A tryptophan sits in one helix of the target site, surrounded by acidic, basic and amide side chains. The target is the divalent-cation tolerance protein CutA from Planctomycetota, and the binder is an antibody Fv. All structures and outcomes here come from computer models, not measurements.

Target sequence: MGCHQESLKMTQKSTSKDPSQVPNPGSLAIVWTTTADAEQAQSIAGELVQRRLAACVQTDGPIRSTYVWKEEMQVENEYRLAIKTTSEKVADVIDWLAQNHPYEEPEILVTPVTETSPGYLSWAAAQTS

Starting binder: VH: QVQLQESGAEVMKPGASVKISCKATGYTFNVRSIEWMKQRPGGGLEYIGEIILSRGRTYYNEKFKGKATFTADTSSNTAYMQLSSLTSEDSAVYYCARKQNNGFYWGQGTTLTVSS VL: DIELTQSPATLSVTPGDSVSLSCRASQSVYTNLHWYQQKSHEPPRLLIKYANKLESGIPSRFSGSGSGTDFTLSINSVETEDFGMYFCGQSQYFVKTFGGGTKLEIK

Predicted structure:
């Protein structure tokens, strides 16, 4: 079960002009964050999708996180979220996560997506409109 | 410890509008979204929606679109909810809340009475 | 919207009794269900988060269980301060929803 649309219902209408002057139709980004348990990840996933802030949120876990905190090595299990969204929604996703994440100082990272299959891009843009 | 202080009780006439405030006080409260709930006599709680304070994005339960409008003043850490075109169905206690570890930290409530 | 149905509507008990309150969701909320206590003229107070995690400062006589659609709040040896209303609430979906409540009252 994935973030797949079996039929494309979105019409992406871009006006055709000189290719060097046509605005890009948009691009995707992945916003990454982690939570302490699967329930928190699932809650975040549902809230982002229902607000049209994300087209799809995939959760991995448990993952092992290793870091130093207060001069001591920490090793703990976490759940990682891959939040698929459009470039124009990234700021709103970050803002929502910063204000609603269970952690006080959550990891929030963005990776831009350099290429996307056209069908997936169209679907994802429709889910975040 | 963060406290949410709501404005005082209101008695309004049908057709009027009212603006309820929710001020966050205390240390460590910074930029966290404010959510609003309605509780009618008899105890039923309904979620109205939320405002994300730094960019001012609002998300409403469809049932309350057109009834409730959220705004905020981040310089004073105050969120507002305006209720328009009041009817007796709007008589309720209104709570603001903020998320805290996926629970809610609630204000004391604002009682609204709409009487003809 | 996800409907939460609480039962019973009222529990009449004597202090020292142990009780269980039920909350049933119309579709799965996984473990994203929380329990609140509300006394007269006060805001709700979080007791249990994520079905079974006790909130800091809440007495250990409170416990929660369940997942999916069926959830239970248990109070072992009810104390006089426990009388009041109890609500379940779900946070799995954007439109948060709450049960109608169970009133815990003295017999």
């Amino acid at each position: 079960m994935g973030c797949h649309q079996e039929s494309l219902k979105m019409t992406q209408k871009s006006t055709s002009k000189d290719p060097s002057q046509v605005p890009n139709p948009g691009s995707l980004a992945i916003v990454w964050t982690t939570t302490a348990d699967a329930e928190q990840a699932q809650s975040i996933a549902g809230e982002l999708v229902q607000r049209r802030l994300a087209a799809c949120v995939q959760t991995d876990g448990p993952i092992r996180s290793t870091y130093v905190w207060k001069e001591e090595m920490q090793v703990e299990n976490e759940y990682r979220l891959a939040i698929k969204t459009t470039s124009e929604k990234v700021a709103d996703v970050i803002d929502w996560l910063a204000q609603n994440h269970p952690y006080e100082e959550p990891e929030i990272l963005v990776t831009p997506v350099t290429e996307t299959s056209p069908g997936y891009l169209s679907w994802a843009a429709a889910q975040t409109s | 410890q963060v406290q949410l202080q709501e404005s005082g009780a209101e008695v309004m006439k049908p057709g009027a509008s009212v603006k309820i405030s929710c001020k966050a006080t205390g240390y460590t409260f910074n930029v966290r979204s404010i959510e609003w709930m309605k509780q009618r006599p008899g105890g039923g709680l309904e979620y109205i929606g939320e405002i994300i304070l730094s960019r001012g994005r609002t998300y409403y339960n469809e049932k309350f679109k057109g009834k409730a409008t959220f705004t905020a003043d981040t310089s004073s850490n105050t969120a507002y909810m305006q209720l328009s075109s009041l009817t007796s169905e709007d008589s309720a206690v209104y709570y603001c809340a903020r998320k805290q570890n996926n629970g809610f930290y609630w204000g004391q409530g604002t009682t609204l009475t709409v009487s003809s | 919207d996800i409907e939460l149905t609480q039962s019973p509507a009222t529990l009449s008990v004597t202090p020292g009794d142990s009780v269980s309150l039920s909350c049933r969701a119309s579709q799965s909320v996984y473990t994203n269900l929380h329990w609140y206590q509300q006394k007269s003229h006060e805001p709700p107070r979080l007791l249990i988060k994520y079905a079974n995690k006790l909130e800091s400062g809440i007495p250990s006589r409170f416990s929660g269980s369940g997942s999916g659609t069926d959830f239970t709040l248990s109070i072992n040896s009810v104390e006089t301060e426990d009388f009041g209303m109890y609500f379940c609430g779900q946070s799995q979906y954007f439109v948060k929803t709450f049960g109608g409540g169970t009133k815990l009252e003295i017999k």

H: and L: mark the binder's heavy and light chains, and residues without a prefix belong to the target. Numbering runs sequentially along each chain. Each mutant is built on and compared with the current lead, initially the starting binder.

Is H:tyrosine 59 to asparagine expected to increase affinity for the target?

Result: No; a large decrease is expected. H:Tyr59, in CDR-H2, rests against Arg51, and the mutant cannot be placed reliably on the target. A short amide probably cannot replace the broad surface a ring offers to arginine.

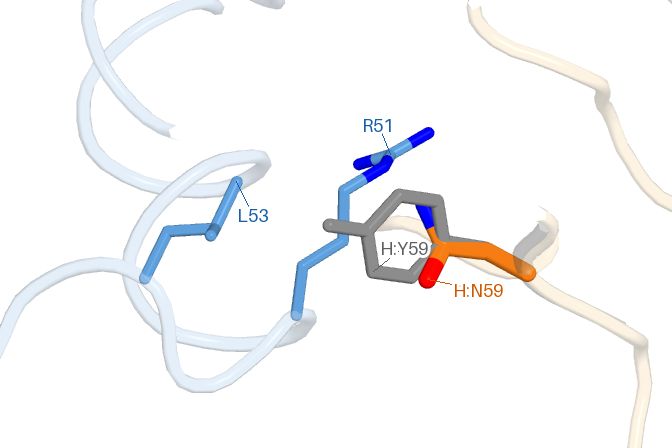
H:tyrosine 59 to asparagine, overlaid on the lead's pose near Arg51 and Leu53, with the old side chain gray, the new one orange and target residues blue. Only one of the repeated predictions is pictured each time, with dashes for its possible hydrogen bonds; the text goes by what most predictions agree on, which may be fewer bonds.

I'm worried that H:asparagine 101 to lysine with L:serine 91 to aspartate might wreck binding. Should I be?

Result: Yes, binding is predicted to worsen greatly. In the CDR3 loops, H:Asn101 grazes Pro102 and L:Ser91 makes a backbone hydrogen bond to Ser43. No dependable pose emerges. Either new charge could be hard to accommodate.

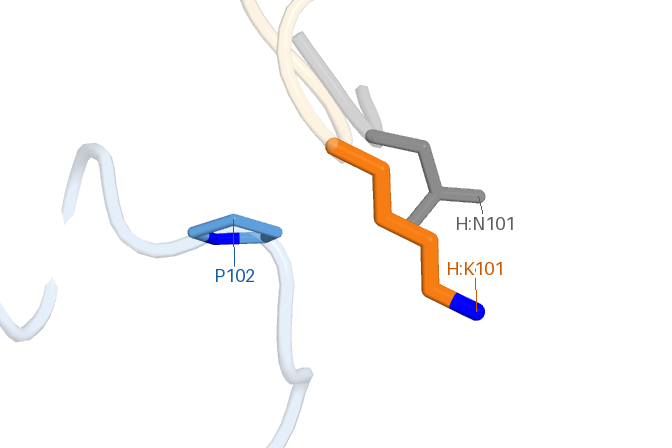
H:asparagine 101 to lysine, overlaid on the lead's pose near Pro102.

Does H:glutamate 50 to tyrosine with L:tyrosine 30 to phenylalanine make the binder less effective?

Result: Yes, far less effective in the prediction, with an uncertain pose. H:Glu50 in CDR-H2 forms a salt bridge with Arg51 and a hydrogen bond to Trp96, while L:Tyr30 in CDR-L1 lies against Gln42. Losing the charge pair is a plausible cause, but it is not tested alone.

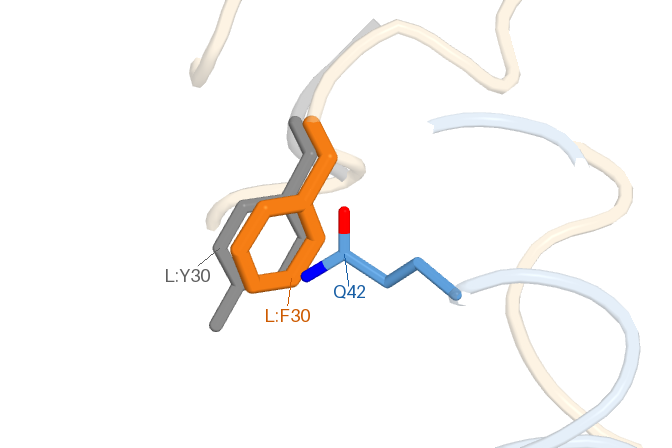
L:tyrosine 30 to phenylalanine, overlaid on the lead's pose near Gln42.

Is H:serine 54 to alanine with H:tyrosine 59 to leucine expected to increase affinity?

Result: No; a steep drop is expected, and the complex cannot be modelled with confidence. Alanine lacks the hydroxyl that bonds H:Ser54, in CDR-H2, to Asp95 and Gln99, and leucine removes the ring beside Arg51. Either loss could matter.

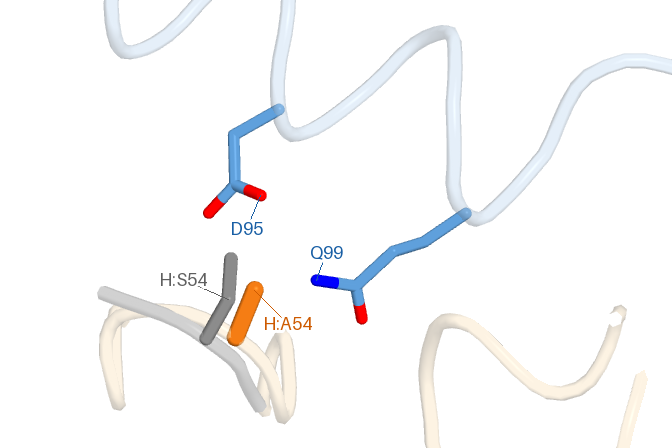
H:serine 54 to alanine, overlaid on the lead's pose near Asp95 and Gln99.

Should I worry that H:arginine 32 to asparagine with H:leucine 53 to phenylalanine might wreck binding?

Result: Yes, predicted binding is much worse. H:Arg32 in CDR-H1 leans on Gln99 and hydrogen-bonds to the His101 backbone, while H:Leu53 in CDR-H2 makes a backbone hydrogen bond to Gln99. Without a trustworthy pose, lost reach and added bulk both remain possible explanations.

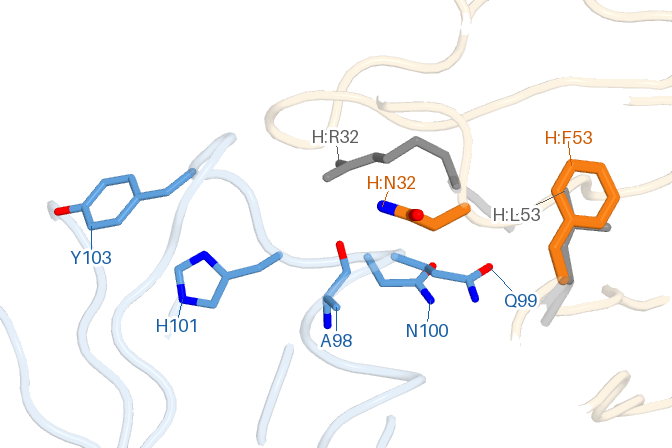
H:arginine 32 to asparagine and H:leucine 53 to phenylalanine, overlaid on the lead's pose near Gln99, Asn100 and His101.

Does L:asparagine 32 to arginine with L:tyrosine 50 to arginine render the binder less effective?

Result: Yes, much less effective as modelled. L:Asn32 in CDR-L1 hydrogen-bonds to the Glu39 backbone, and L:Tyr50 in CDR-L2 contacts Glu39 and Gln40. The mutant finds no convincing pose, so a nearby acid seems insufficient to accommodate these long, positive side chains.

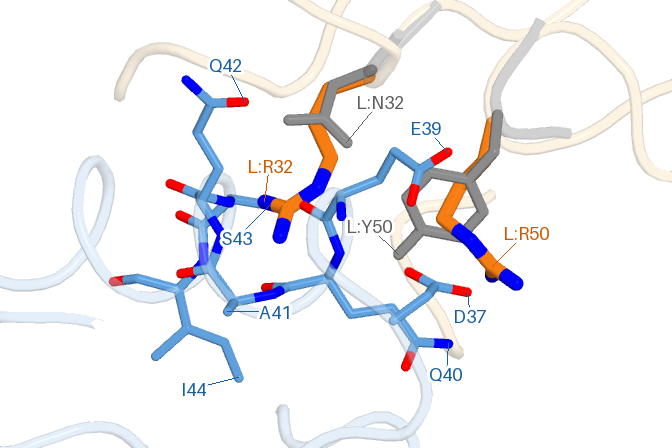
L:asparagine 32 to arginine and L:tyrosine 50 to arginine, overlaid on the lead's pose near Asp37, Glu39 and Gln40.

Is H:asparagine 102 to leucine with L:tyrosine 30 to leucine expected to raise affinity?

Result: No; a large fall is expected. H:Asn102 in CDR-H3 touches Pro102, and L:Tyr30 touches Gln42. Leucine side chains cannot hydrogen-bond and may suit these partly polar surroundings poorly, though the pose is too uncertain to tell.

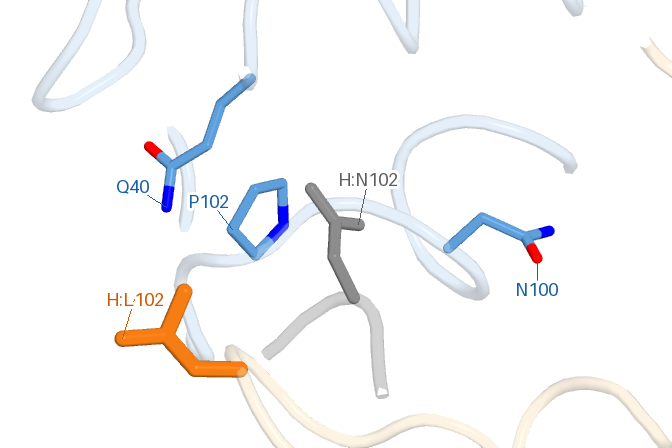
H:asparagine 102 to leucine, overlaid on the lead's pose near Gln40, Asn100 and Pro102.

I'm worried about H:valine 31 to asparagine with H:isoleucine 52 to serine. Should I be?

Result: Yes, binding is predicted to suffer badly, leaving no reliable pose. H:Val31 in CDR-H1 only brushes Ala98 and Gln99, but H:Ile52 in CDR-H2 sits against Asp95, Trp96 and Gln99. Serine could leave a gap there, although the pair prevents assigning blame.

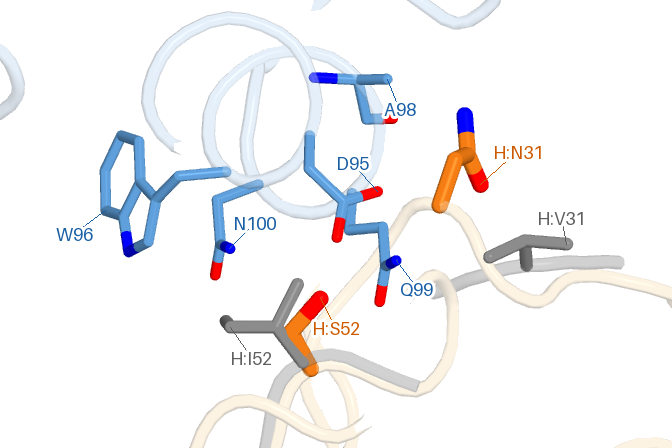
H:isoleucine 52 to serine and H:valine 31 to asparagine, overlaid on the lead's pose near Asp95, Trp96 and Gln99.

Does H:serine 54 to arginine with L:lysine 96 to tyrosine make the binder less effective?

Result: No, it is predicted to be more effective, and this becomes the current lead. H:Arg54 trades serine's hydrogen bonds for a salt bridge with Asp95. In CDR-L3, L:Lys96 pairs with Glu47 but sits close to the likewise positive Arg51, whereas neutral L:Tyr96 hydrogen-bonds to both. The new charge pair and the relieved repulsion could each contribute.

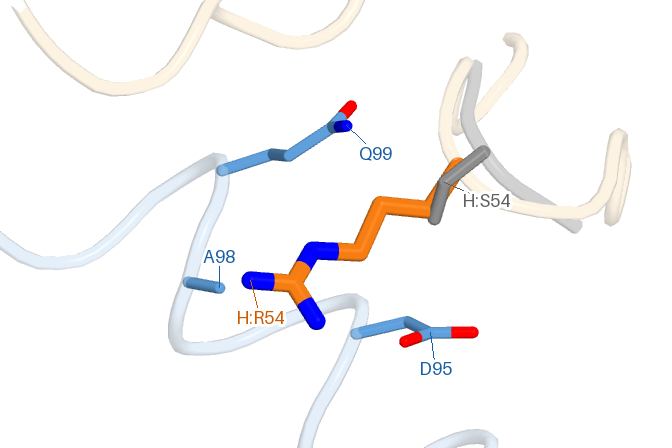
H:serine 54 to arginine, with Asp95, Ala98 and Gln99.

Is H:serine 33 to isoleucine expected to increase affinity?

Result: Yes, an increase is expected, and the mutation is kept. This CDR-H1 position gives up a hydrogen bond to Asn100, retains a backbone bond to Gln99, and now nestles against Trp96 and Gln99. Covering the tryptophan with a nonpolar side chain probably helps. The pose also shifts, and H:Arg32 gains a salt bridge with Asp95.

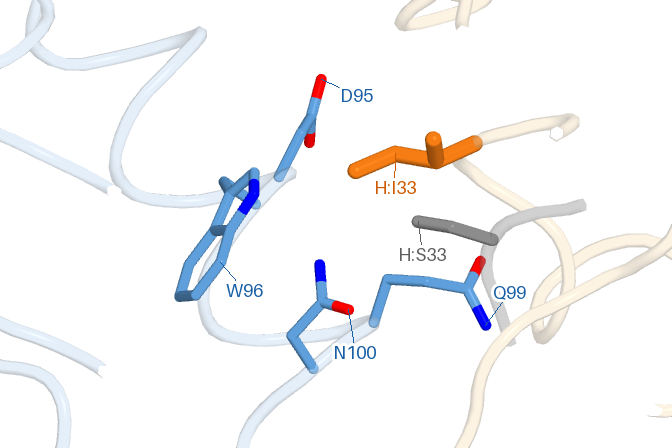
H:serine 33 to isoleucine, with Asp95, Trp96, Gln99 and Asn100.

Should I worry that H:tyrosine 59 to lysine might wreck binding?

Result: Yes, binding is predicted to worsen. H:Tyr59 now contacts Arg51 and Leu53 and hydrogen-bonds to the Arg51 backbone. Lysine keeps only the contact with Arg51. Together with the asparagine and leucine mutants, this suggests that tyrosine's ring and hydroxyl suit this spot.

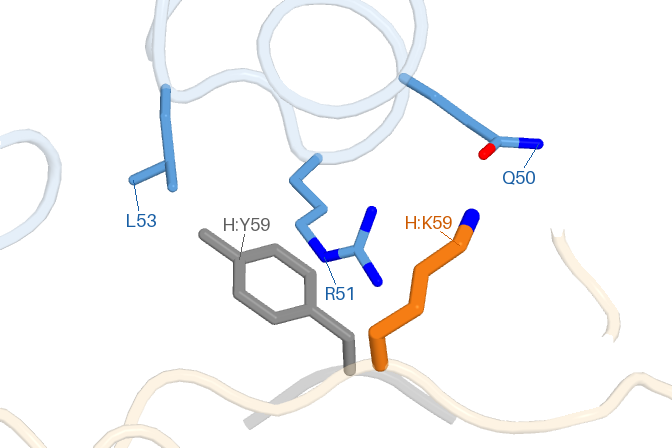
H:tyrosine 59 to lysine, with Gln50, Arg51 and Leu53.

Does H:arginine 55 to serine with L:glutamine 92 to asparagine render the binder less effective?

Result: No, more effective in the model, so both are carried forward. In CDR-H2, H:Arg55 merely rests against Ala91 and Asp92, whereas serine hydrogen-bonds to Asp92. In CDR-L3, L:Asn92 likewise turns a simple contact with Ser43 into a hydrogen bond. Shorter polar side chains seem to fit, though their separate effects are unknown.

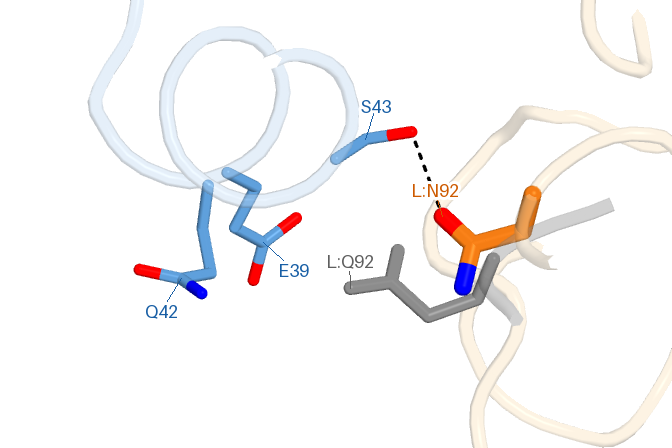
L:glutamine 92 to asparagine, with Glu39, Gln42 and Ser43.

Is H:serine 55 to leucine expected to raise affinity?

Result: No; a decrease is expected. Leucine loses the hydrogen bond to Asp92 and only skims Ala91 and Asp92. The carboxylate apparently favors a small hydrogen-bond donor over a nonpolar neighbor.

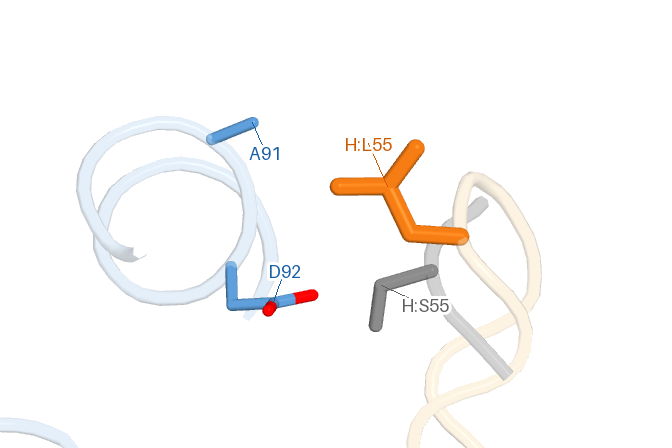
H:serine 55 to leucine, with Ala91 and Asp92.

I'm worried that L:tyrosine 50 to phenylalanine might wreck binding. Should I be?

Result: No, predicted binding stays about the same, and the current lead keeps tyrosine. In the present pose, either ring lies against Pro102, so the hydroxyl appears dispensable.

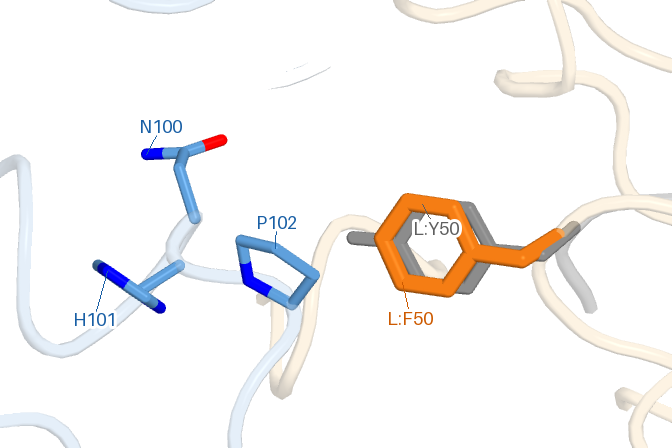
L:tyrosine 50 to phenylalanine, with Asn100, His101 and Pro102.

Does L:tyrosine 30 to proline with L:tyrosine 96 to arginine make the binder less effective?

Result: Yes, it is predicted to be less effective. L:Tyr30 now leans on Glu39, which proline hardly reaches. L:Arg96 replaces the hydrogen bonds to Glu47 and Arg51 with a salt bridge to Glu47, bringing positive charge back beside Arg51. The lost contact and the repulsion may both cost something.

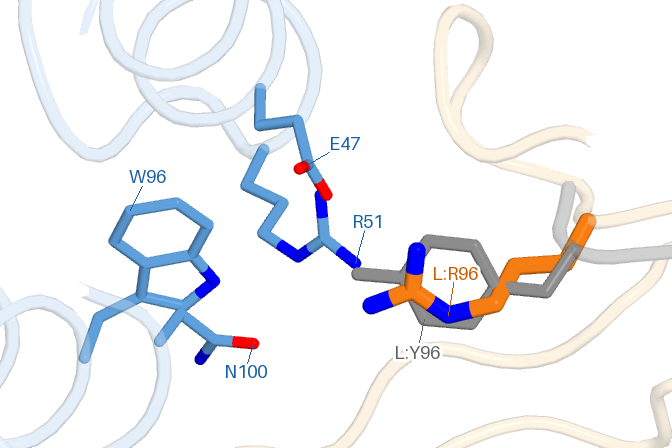
L:tyrosine 96 to arginine, with Glu47, Arg51, Trp96 and Asn100.

Is H:arginine 32 to serine with H:serine 55 to alanine expected to increase affinity?

Result: No; a decrease is expected. H:Ser32 still touches Asp95 and makes a backbone bond to Gln99, but loses the Asp95 salt bridge and the contact with Ala98. H:Ala55 cannot keep the hydrogen bond to Asp92. Each aspartate loses a partner, and either loss may explain the decline.

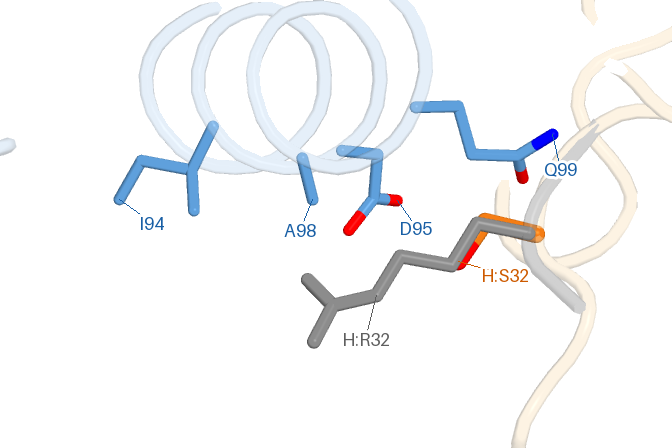
H:arginine 32 to serine, with Ile94, Asp95, Ala98 and Gln99.

Should I worry that H:isoleucine 52 to phenylalanine might wreck binding?

Result: No, it is predicted to enhance binding, and the mutation is kept. H:Ile52 now contacts Asp92 and Asp95, while phenylalanine reaches Leu53, Asp92 and Trp96. The larger ring probably covers this nonpolar patch more fully.

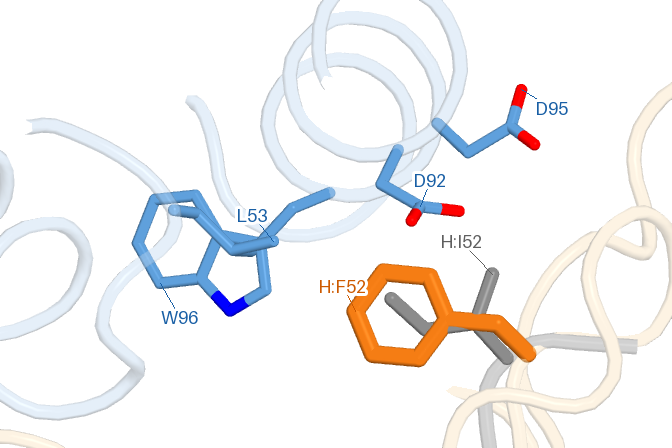
H:isoleucine 52 to phenylalanine, with Leu53, Asp92, Asp95 and Trp96.

This mutant is the best overall, with a confidently modelled interface and far better predicted binding than the start. It carries H:Ile33, H:Phe52, H:Arg54, H:Ser55, L:Asn92 and L:Tyr96.

Final binder: VH: QVQLQESGAEVMKPGASVKISCKATGYTFNVRIIEWMKQRPGGGLEYIGEIFLRSGRTYYNEKFKGKATFTADTSSNTAYMQLSSLTSEDSAVYYCARKQNNGFYWGQGTTLTVSS VL: DIELTQSPATLSVTPGDSVSLSCRASQSVYTNLHWYQQKSHEPPRLLIKYANKLESGIPSRFSGSGSGTDFTLSINSVETEDFGMYFCGQSNYFVYTFGGGTKLEIK

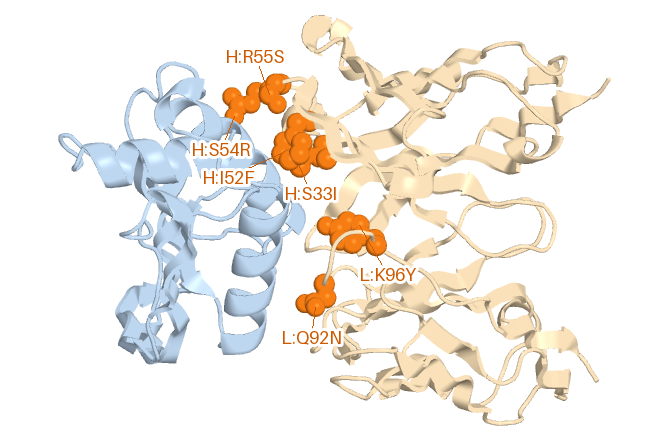
The final complex, with the target pale blue, the binder pale orange and side chains that differ from the start as orange spheres.

The predictions favor nonpolar cover for Trp96 from H:Ile33 and H:Phe52, with the phenylalanine also reaching Leu53. Around this patch they favor arginines at H:32 and H:54 for Asp95, and a small hydroxyl at H:55 for Asp92. Arg51 is best served by H:Tyr59, the negative H:Glu50 and the neutral L:Tyr96, which also bonds to Glu47. L:Asn92 supplies a short amide for Ser43, either tyrosine or phenylalanine at L:50 suits Pro102, and heavy-chain backbone bonds hold Gln99. The support is firmest at H:33, H:52, H:55, H:59 and L:50, where mutations are tested alone.

The predictions disfavor replacing H:Tyr59 with a nonaromatic residue or making H:55 nonpolar. Less certainly, since the evidence comes from paired mutations, they argue against shortening H:Arg32, shrinking H:52, removing the charge at H:50 or the ring at L:30, and placing a positive charge at L:96 beside Arg51.